Editing an antibody against a bacterial NusB/RsmB/TIM44 domain-containing protein

The target's sequence, whose residues appear below without a prefix: MLPIKKFKDALLEMYEAEARGEMKILMNSENELIKTFLENREKIDKLISETLGRKLDSIIPIEKCIIRISLSALILGEKLEDVIRSTKRLSQLYCSTNSHKFLIASILKIKEKIENP

The starting antibody Fv, with its heavy (H:) and light (L:) chains each numbered sequentially: VH: EVQLQESGPSLVKPSQTLSLTCSVTGDSINNQAWSWIRKFPGNKLEYMGYIYSPEDTEYHPSLKSRISITRDTSKNQHYLQLSSVTTEDTATYYCANQPLQYWGEGTLVTVSA VL: DIVLTQSPATLSVTPGDSVSLSCRASQSVSFLLHWYQQKSHESPRLLIKYASTLESGIPSRFSGSGSGTDFTLSINSVETEDFGMYFCQQMRSDPWTFGGGTKLEIK

This is the structural model for those sequences.
């Protein structure tokens, strides 16, 4: 199970890249969640937008980054229950009230779509 | 509406343990992270630490050996314990949610012989 | 620890003036910087989150800008209820820290 520090560090790196509009700064990251995201960026972002039925630009930036990191953890082989726990923890630290409900529902919906295409 | 209220003693003697309660209404404490912040004389603010689900805590390094933040979900309360207090711990203590959107009213705690 | 240095320490103004308060971080905090107001005998009040996002219910005369190490809180046409202390706070790196504050006072 990946430690919460790994998730926090990945989130803050990705949020900086997102806020600056410079995703290329992530290419030098040593964080395996960031590396996994970059290797699967097109697939992850497409799954998010299609499953949620919204443009990526319409998702609150910090929430979008959490979804990306959580999906990367699933791709990396982390158990769903551990990813959900980490997603809730990130939401509690960085998001407004009730964001965890949206984030957890989104991850579950995307996971189900991956497993039942 | 989320509301927070600190309670506990206003006077504590040196070497004792300071114990404070934050009572939360309007949401379950399981849904958010909860923080303790203190304001020293002279308007200096210090982020003491926070607790989030399930029982994870992060503490300011200078306090780590003497601080404990806990919660009781059945009472919807968070608790601060700060052991071995000195007069330098005299401050107004606040509880707040994360990211500090809702704050309690604050409680002044004086550490004095 | 990331040190946040606020300047000036005290700013004396007349109602109607426009002002800018500075917060400088000892290392980059990206956009993870918040601004708070605290009036006498009150709890801190969140004004600006994530450097520039105005919190709900805060008057539009308040605005925030900056990223990385240099941040500004601006108040356009100061009103009498605006006098008090202003603090910045970073949440990029543990421990999360506050700036030393700027006192906005009547001239």
């Amino acid at each position: 199970m990946l430690p919460i520090k790994k998730f926090k560090d990945a989130l803050l790196e990705m949020y900086e890249a997102e806020a600056r509009g410079e995703m290329k700064i992530l290419m030098n990251s040593e964080n395996e969640l960031i590396k996994t995201f970059l290797e699967n960026r097109e697939k992850i972002d497409k799954l998010i937008s299609e499953t949620l039925g919204r443009k990526l630009d319409s998702i609150i930036p910090i929430e979008k980054c959490i979804i990306r990191i959580s999906l990367s953890a699933l791709i990396l082989g982390e158990k769903l229950e551990d990813v959900i726990r980490s997603t809730k923890r990130l939401s509690q630290l960085y998001c407004s009230t009730n964001s965890h409900k949206f984030l957890i529902a989104s991850i579950l919906k995307i996971k189900e779509k991956i497993e039942n295409p | 509406e989320v509301q927070l209220q600190e309670s506990g003693p206003s006077l504590v003697k040196p070497s004792q343990t300071l114990s404070l309660t934050c009572s939360v209404t309007g949401d379950s404490i399981n849904n958010q992270a909860w923080s303790w912040i203190r304001k020293f004389p002279g308007n200096k603010l210090e982020y003491m630490g926070y607790i989030y689900s399930p029982e994870d805590t992060e503490y300011h390094p200078s306090l780590k050996s003497r601080i404990s933040i806990t919660r009781d979900t059945s009472k919807n309360q968070h608790y601060l314990q700060l052991s071995s207090v000195t007069t330098e711990d005299t401050a107004t203590y606040y509880c707040a949610n994360q990211p500090l959107q809702y704050w309690g009213e604050g409680t002044l705690v004086t550490v004095s012989a | 620890d990331i040190v946040l240095t606020q300047s000036p320490a005290t700013l004396s103004v007349t109602p109607g003036d426009s002002v800018s308060l500075s917060c400088r971080a000892s290392q980059s905090v990206s956009f993870l910087l918040h601004w708070y107001q605290q009036k006498s005998h009150e709890s801190p009040r969140l004004l600006i989150k994530y450097a520039s996002t105005l919190e709900s219910g805060i008057p539009s005369r308040f605005s925030g800008s900056g990223s990385g190490t240099d941040f500004t809180l601006s108040i356009n046409s100061v009103e009498t209820e605006d006098f008090g202390m202003y603090f910045c706070q970073q949440m990029r790196s543990d421990p999360w820290t506050f700036g030393g504050g700027t006192k906005l006072e009547i001239k």

Every structure and binding outcome here is a computational prediction, not a measurement.

1. Which way does H:Q98S shift affinity for the target? Neither way; predicted affinity stays about level with the starting design, our first reference. H:Gln98, in CDR-H3, rests against Leu93, while the shorter serine hydrogen-bonds to that residue's backbone. The trade appears to be even, and the reference stays.

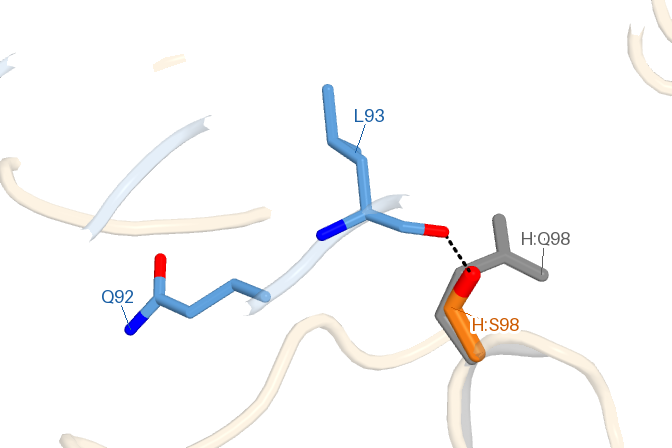
H:Q98S beside Gln92 and Leu93, with the old side chain in gray, the new one in orange and target residues in blue. Dashes in these pictures mark polar contacts in a single prediction; the text counts only contacts that most of the models share.

2. If the H:Y52E mutant were built, would it beat the reference? Probably not; it is predicted to fall far short. H:Tyr52, in CDR-H2, lies against Arg89, Gln92 and Leu93, and with glutamate the complex can no longer be modelled reliably. An acid might seem a natural partner for Arg89, but holding a charge beside the hydrophobic Leu93 may cost too much.

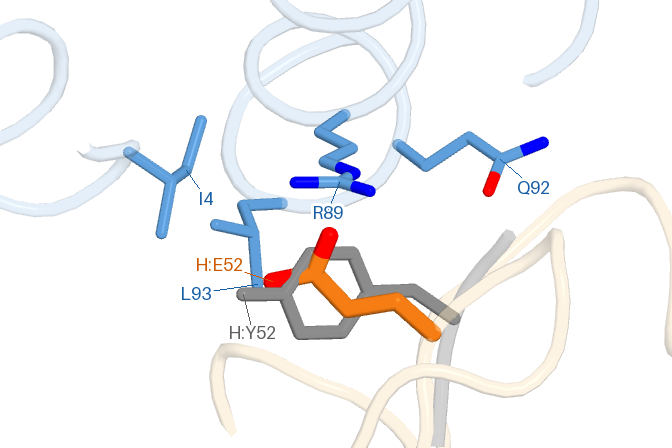
H:Y52E with Ile4, Arg89, Gln92 and Leu93.

3. Would you expect H:Q98L to help the antibody engage the target? No, predicted engagement seems unaffected. Leucine could in principle make a hydrophobic pair with Leu93, yet it only grazes that residue and Gln92, losing the glutamine's closer fit. With serine also tolerated, this side chain seems to contribute little.

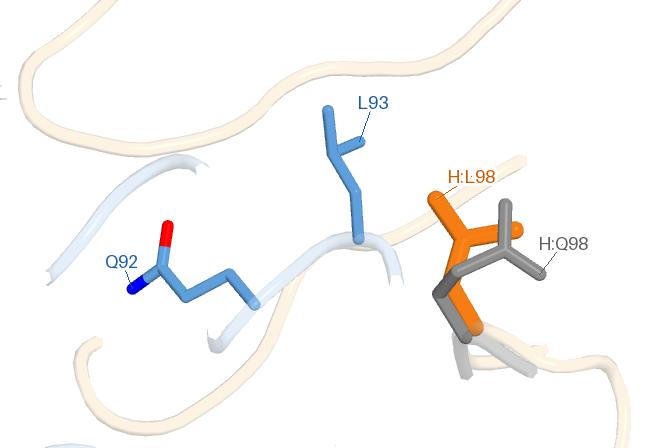
H:Q98L near Gln92 and Leu93.

4. Is H:A33M worth making? Probably not; binding is predicted to fall sharply. H:Ala33, in CDR-H1, sets its methyl group against Gln92. The methionine mutant yields no trustworthy binding arrangement, so its contacts are unknown, but a likely explanation is that the long side chain has no room against the target's helix.

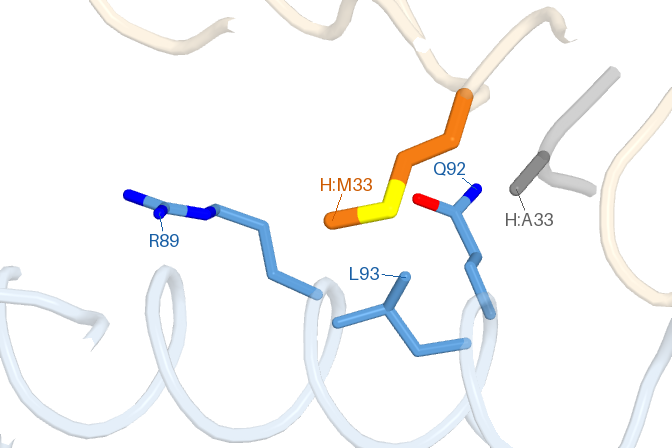
H:A33M with Arg89, Gln92 and Leu93.

5. How would H:Q32E change the interaction? It is predicted to make little difference. H:Gln32, in CDR-H1, touches and hydrogen-bonds to Thr97 in a target loop, and the similarly shaped glutamate does both too. Elsewhere, L:Lys49 gains a hydrogen bond to Ser96 while H:Tyr50 loses one to Lys8, changes that may cancel out.

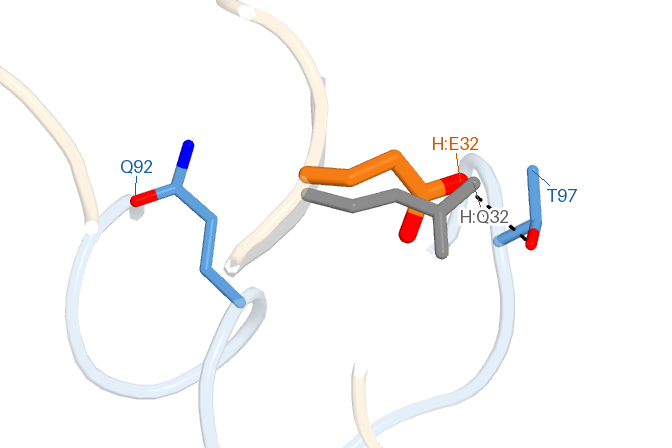
H:Q32E beside Gln92 and Thr97.

6. Would I regret ordering H:P54R together with H:D56F? Probably; predicted binding gets much worse. In the reference's CDR-H2, H:Pro54 brushes Arg89 and H:Asp56 forms a salt bridge with it. The mutant cannot be placed on the target with any certainty. It removes an acid, adds a positive charge near an arginine and gives up a proline that may shape the loop. Any of these could hurt, and this mutant cannot separate them.

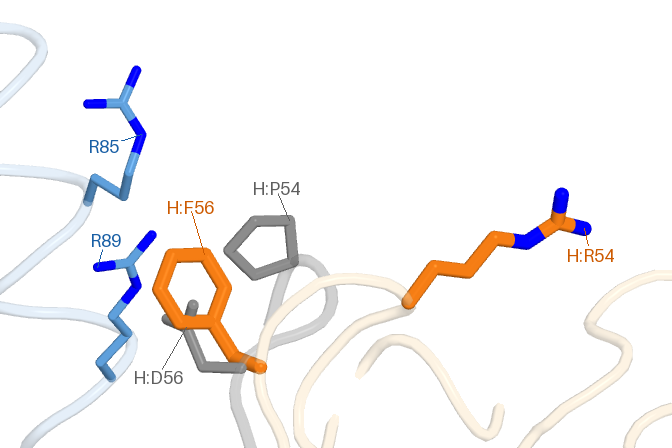
H:P54R and H:D56F with Arg85 and Arg89.

7. In which direction does L:D94E move affinity? Upward; affinity is predicted to rise. L:Asp94, in CDR-L3, forms a salt bridge with Lys8, and glutamate keeps it. The partner is the same, so the contacts alone don't explain the gain, though an extra methylene may let the charges meet with less strain. This mutant becomes the reference.

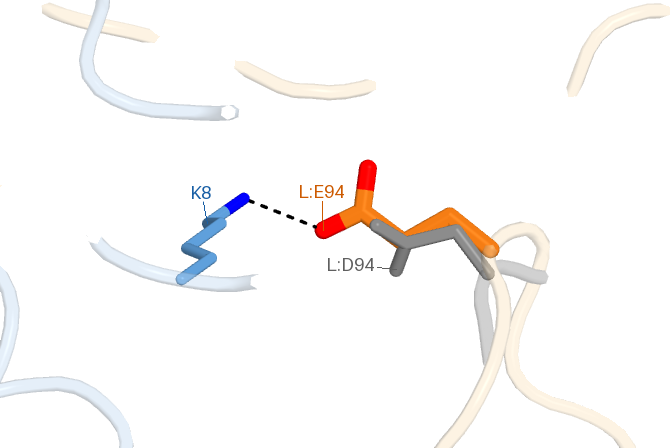
L:D94E and Lys8.

8. Suppose we built H:Y52T: would it outdo the new reference? Most likely, yes; it is predicted to bind better. The tyrosine now leans on Arg89 and Leu93, whereas threonine only skims those two and Gln92. Meanwhile H:Pro54 gains contact with Arg85, so removing the ring may let CDR-H2 settle differently against the helix. Set beside the glutamate result, this suggests that the position tolerates a smaller side chain if it is uncharged. The edit is carried forward.

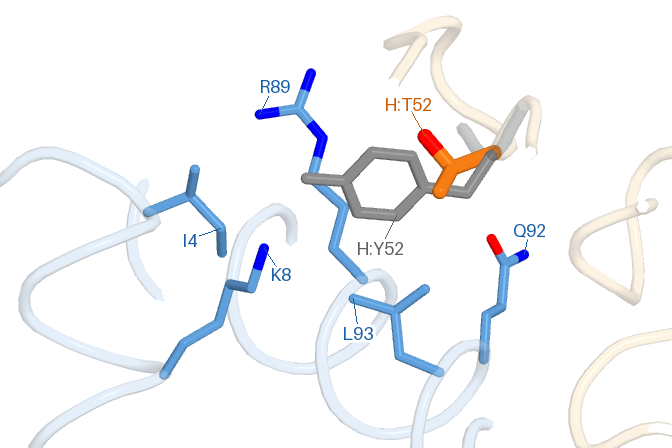
H:Y52T among Ile4, Lys8, Arg89, Gln92 and Leu93.

9. Should L:M91S help the antibody engage the target? No, it is predicted to hinder engagement badly. L:Met91, in CDR-L3, nestles against the target's Tyr94, which serine hardly reaches. The contact between H:Pro54 and Arg85 also disappears. Methionine suits an aromatic neighbour, and a short polar replacement probably leaves a gap.

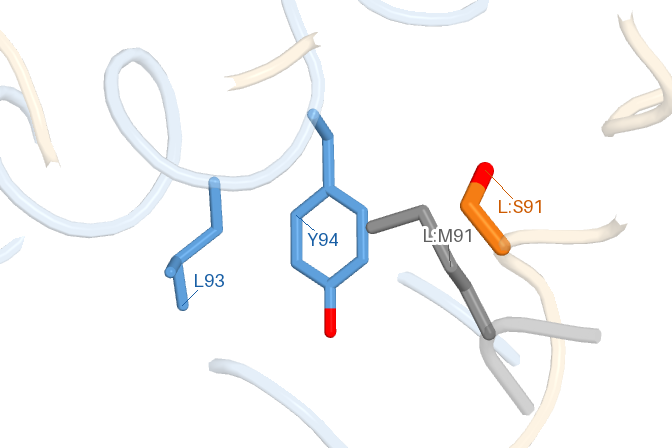
L:M91S next to Leu93 and Tyr94.

10. What about H:D27H with L:M91Y: is the pair worth it? Probably not; a large drop in binding is predicted. H:Asp27, in CDR-H1, only grazes Thr97 and Asn98, while histidine rests on Thr97. L:Tyr91 gives up methionine's fit against Tyr94, making only glancing contact with it and Leu93. Also lost are the hydrogen bonds from H:Asn30's backbone to Gln92 and from H:Tyr50 to Lys8, and L:Phe31's contact with Glu16. A rigid ring may fit poorly where methionine can bend, but the histidine could share the blame.

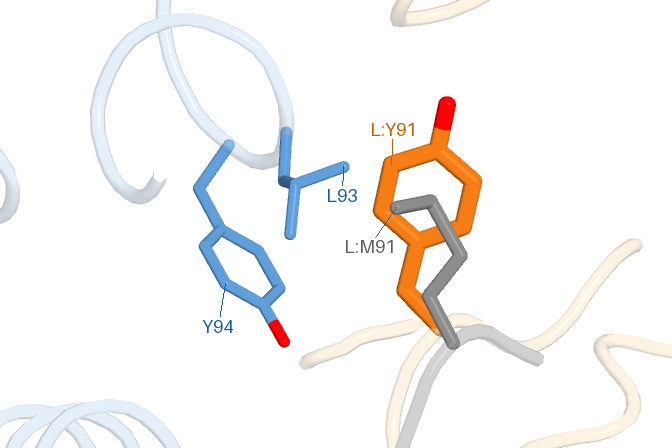
L:M91Y next to Leu93 and Tyr94.

11. What would L:L32F do to the interaction? It is predicted to strengthen it. In the reference, L:Leu32 of CDR-L1 sits against Leu12. Phenylalanine keeps that contact and also reaches Tyr15, one helical turn along. The broader ring plausibly covers more of this hydrophobic patch, and the mutant becomes the reference.

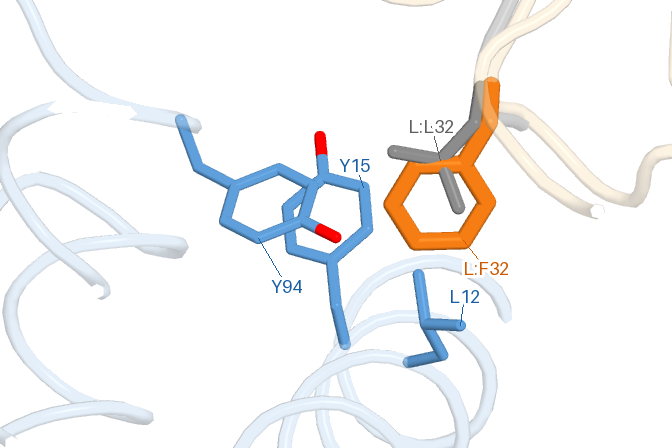
L:L32F with Leu12, Tyr15 and Tyr94.

12. Is H:Q101E an order I'd regret? Not really; predicted binding is about the same. H:Gln101, in CDR-H3, lies just within reach of Thr97. Glutamate settles against Ser96 and hydrogen-bonds to it and to Thr97, including the latter's backbone, while H:Pro99 gains contact with Cys95. These additions bring no clear benefit, perhaps because the polar groups involved are equally well served by water. The reference stays.

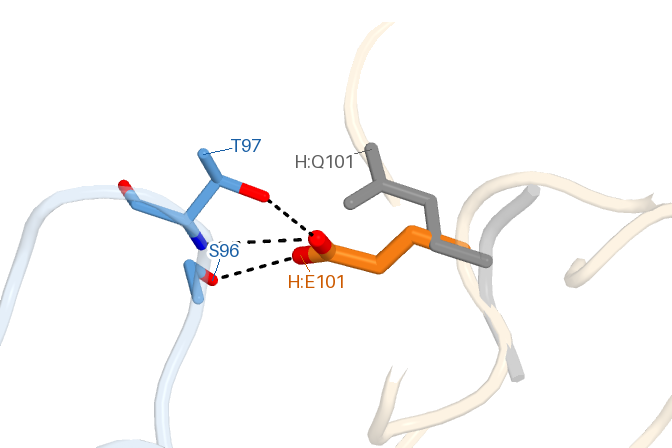
H:Q101E beside Ser96 and Thr97.

13. Which way does affinity go with H:D56F alone? Neither way; it is predicted to hold about steady. In this reference H:Asp56 touches Arg89 without a salt bridge, and phenylalanine keeps the contact while adding Ile4. The acid therefore seems dispensable here. That casts suspicion on H:P54R in mutant 6, although that mutant came from a design that still had the salt bridge. The edit is not kept.

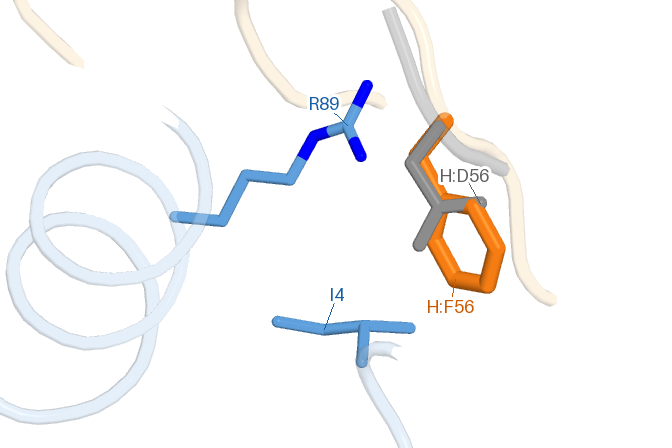
H:D56F with Ile4 and Arg89.

14. Would a mutant with both H:Q98G and L:F31P beat the reference? Most likely, yes; better binding is predicted. In CDR-L1, L:Phe31 lies across Glu16, Ala19 and Arg20, while proline trades Arg20 for Tyr15. Glycine largely gives up H:Gln98's contact with Leu93, but L:Trp96 now meets that leucine. H:Asn30's backbone hydrogen bond to Gln92 is lost, as are the contacts of H:Gln32 with Thr97 and L:Ser30 with Glu16. Proline may stiffen its loop and glycine may free up space, but neither can be credited alone. Both are carried forward.

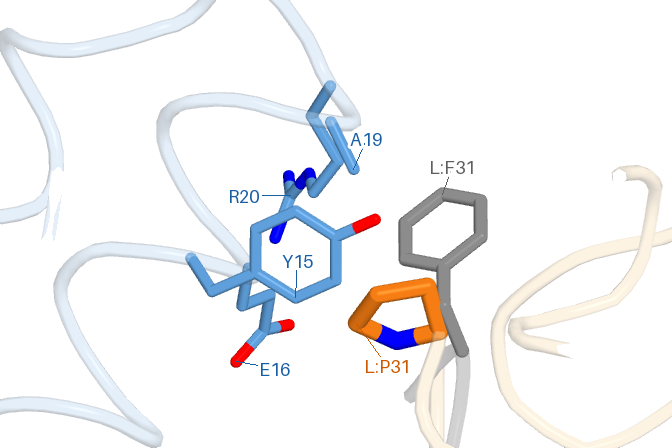
L:F31P with Tyr15, Glu16, Ala19 and Arg20.

15. Would you expect H:Q101E to help in this new reference? No, predicted engagement again seems unaffected. Glutamine and glutamate both make only faint contact with Ser96 and Thr97, and the hydrogen bonds of mutant 12 do not appear. The outcome is similar with or without them, suggesting that they matter little. The reference stays.

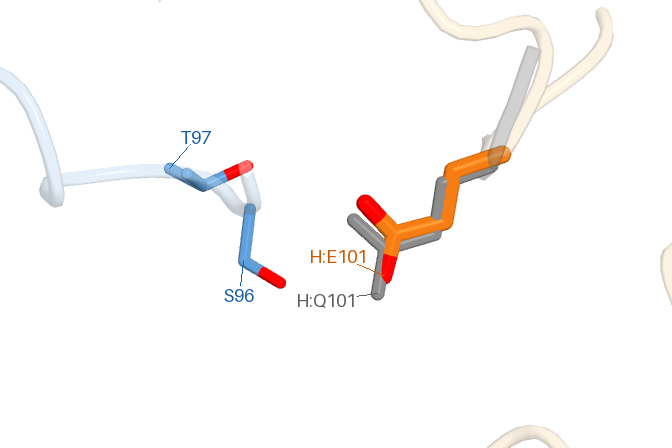
H:Q101E near Ser96 and Thr97.

The best design is mutant 14, which carries H:Y52T, H:Q98G, L:F31P, L:L32F and L:D94E. It is predicted to bind far better than the starting design, with a confidently modelled interface.

Its sequence is: VH: EVQLQESGPSLVKPSQTLSLTCSVTGDSINNQAWSWIRKFPGNKLEYMGYITSPEDTEYHPSLKSRISITRDTSKNQHYLQLSSVTTEDTATYYCANGPLQYWGEGTLVTVSA VL: DIVLTQSPATLSVTPGDSVSLSCRASQSVSPFLHWYQQKSHESPRLLIKYASTLESGIPSRFSGSGSGTDFTLSINSVETEDFGMYFCQQMRSEPWTFGGGTKLEIK

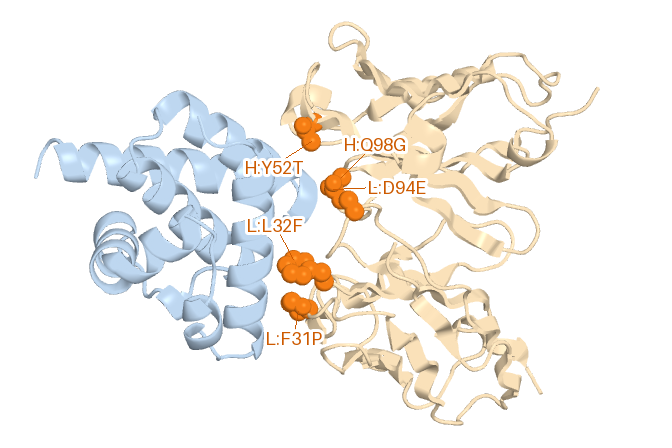
The final complex, with the target in pale blue, the antibody in pale orange and the side chains that differ from the start as orange spheres.

What does this target want from a binder? The predictions favor a close fit to two helical patches. Along Leu12, Tyr15 and Ala19, they favor an aromatic ring at L:32, with proline at L:31 supported only alongside glycine at H:98. L:Tyr50 also lies against Tyr15 and hydrogen-bonds to the backbone of Tyr94. Nearby, Lys8 takes a salt bridge from L:94, preferably glutamate, and a hydrogen bond from H:Tyr50.

On the patch from Arg89 to Tyr94, the predictions favor alanine at H:33 against Gln92 and a small, neutral threonine at H:52, which meets Arg89 and Leu93 in the final model. H:Tyr50, H:Pro99 and L:Trp96 also surround Leu93. Methionine is best retained at L:91, even though it is not a prominent contact in that model.

The predictions argue against bulk at H:33, an acid at H:52, serine at L:91, and the pairs H:P54R with H:D56F and H:D27H with L:M91Y. Adding acids beside the Ser96–Thr97 loop brings no predicted gain.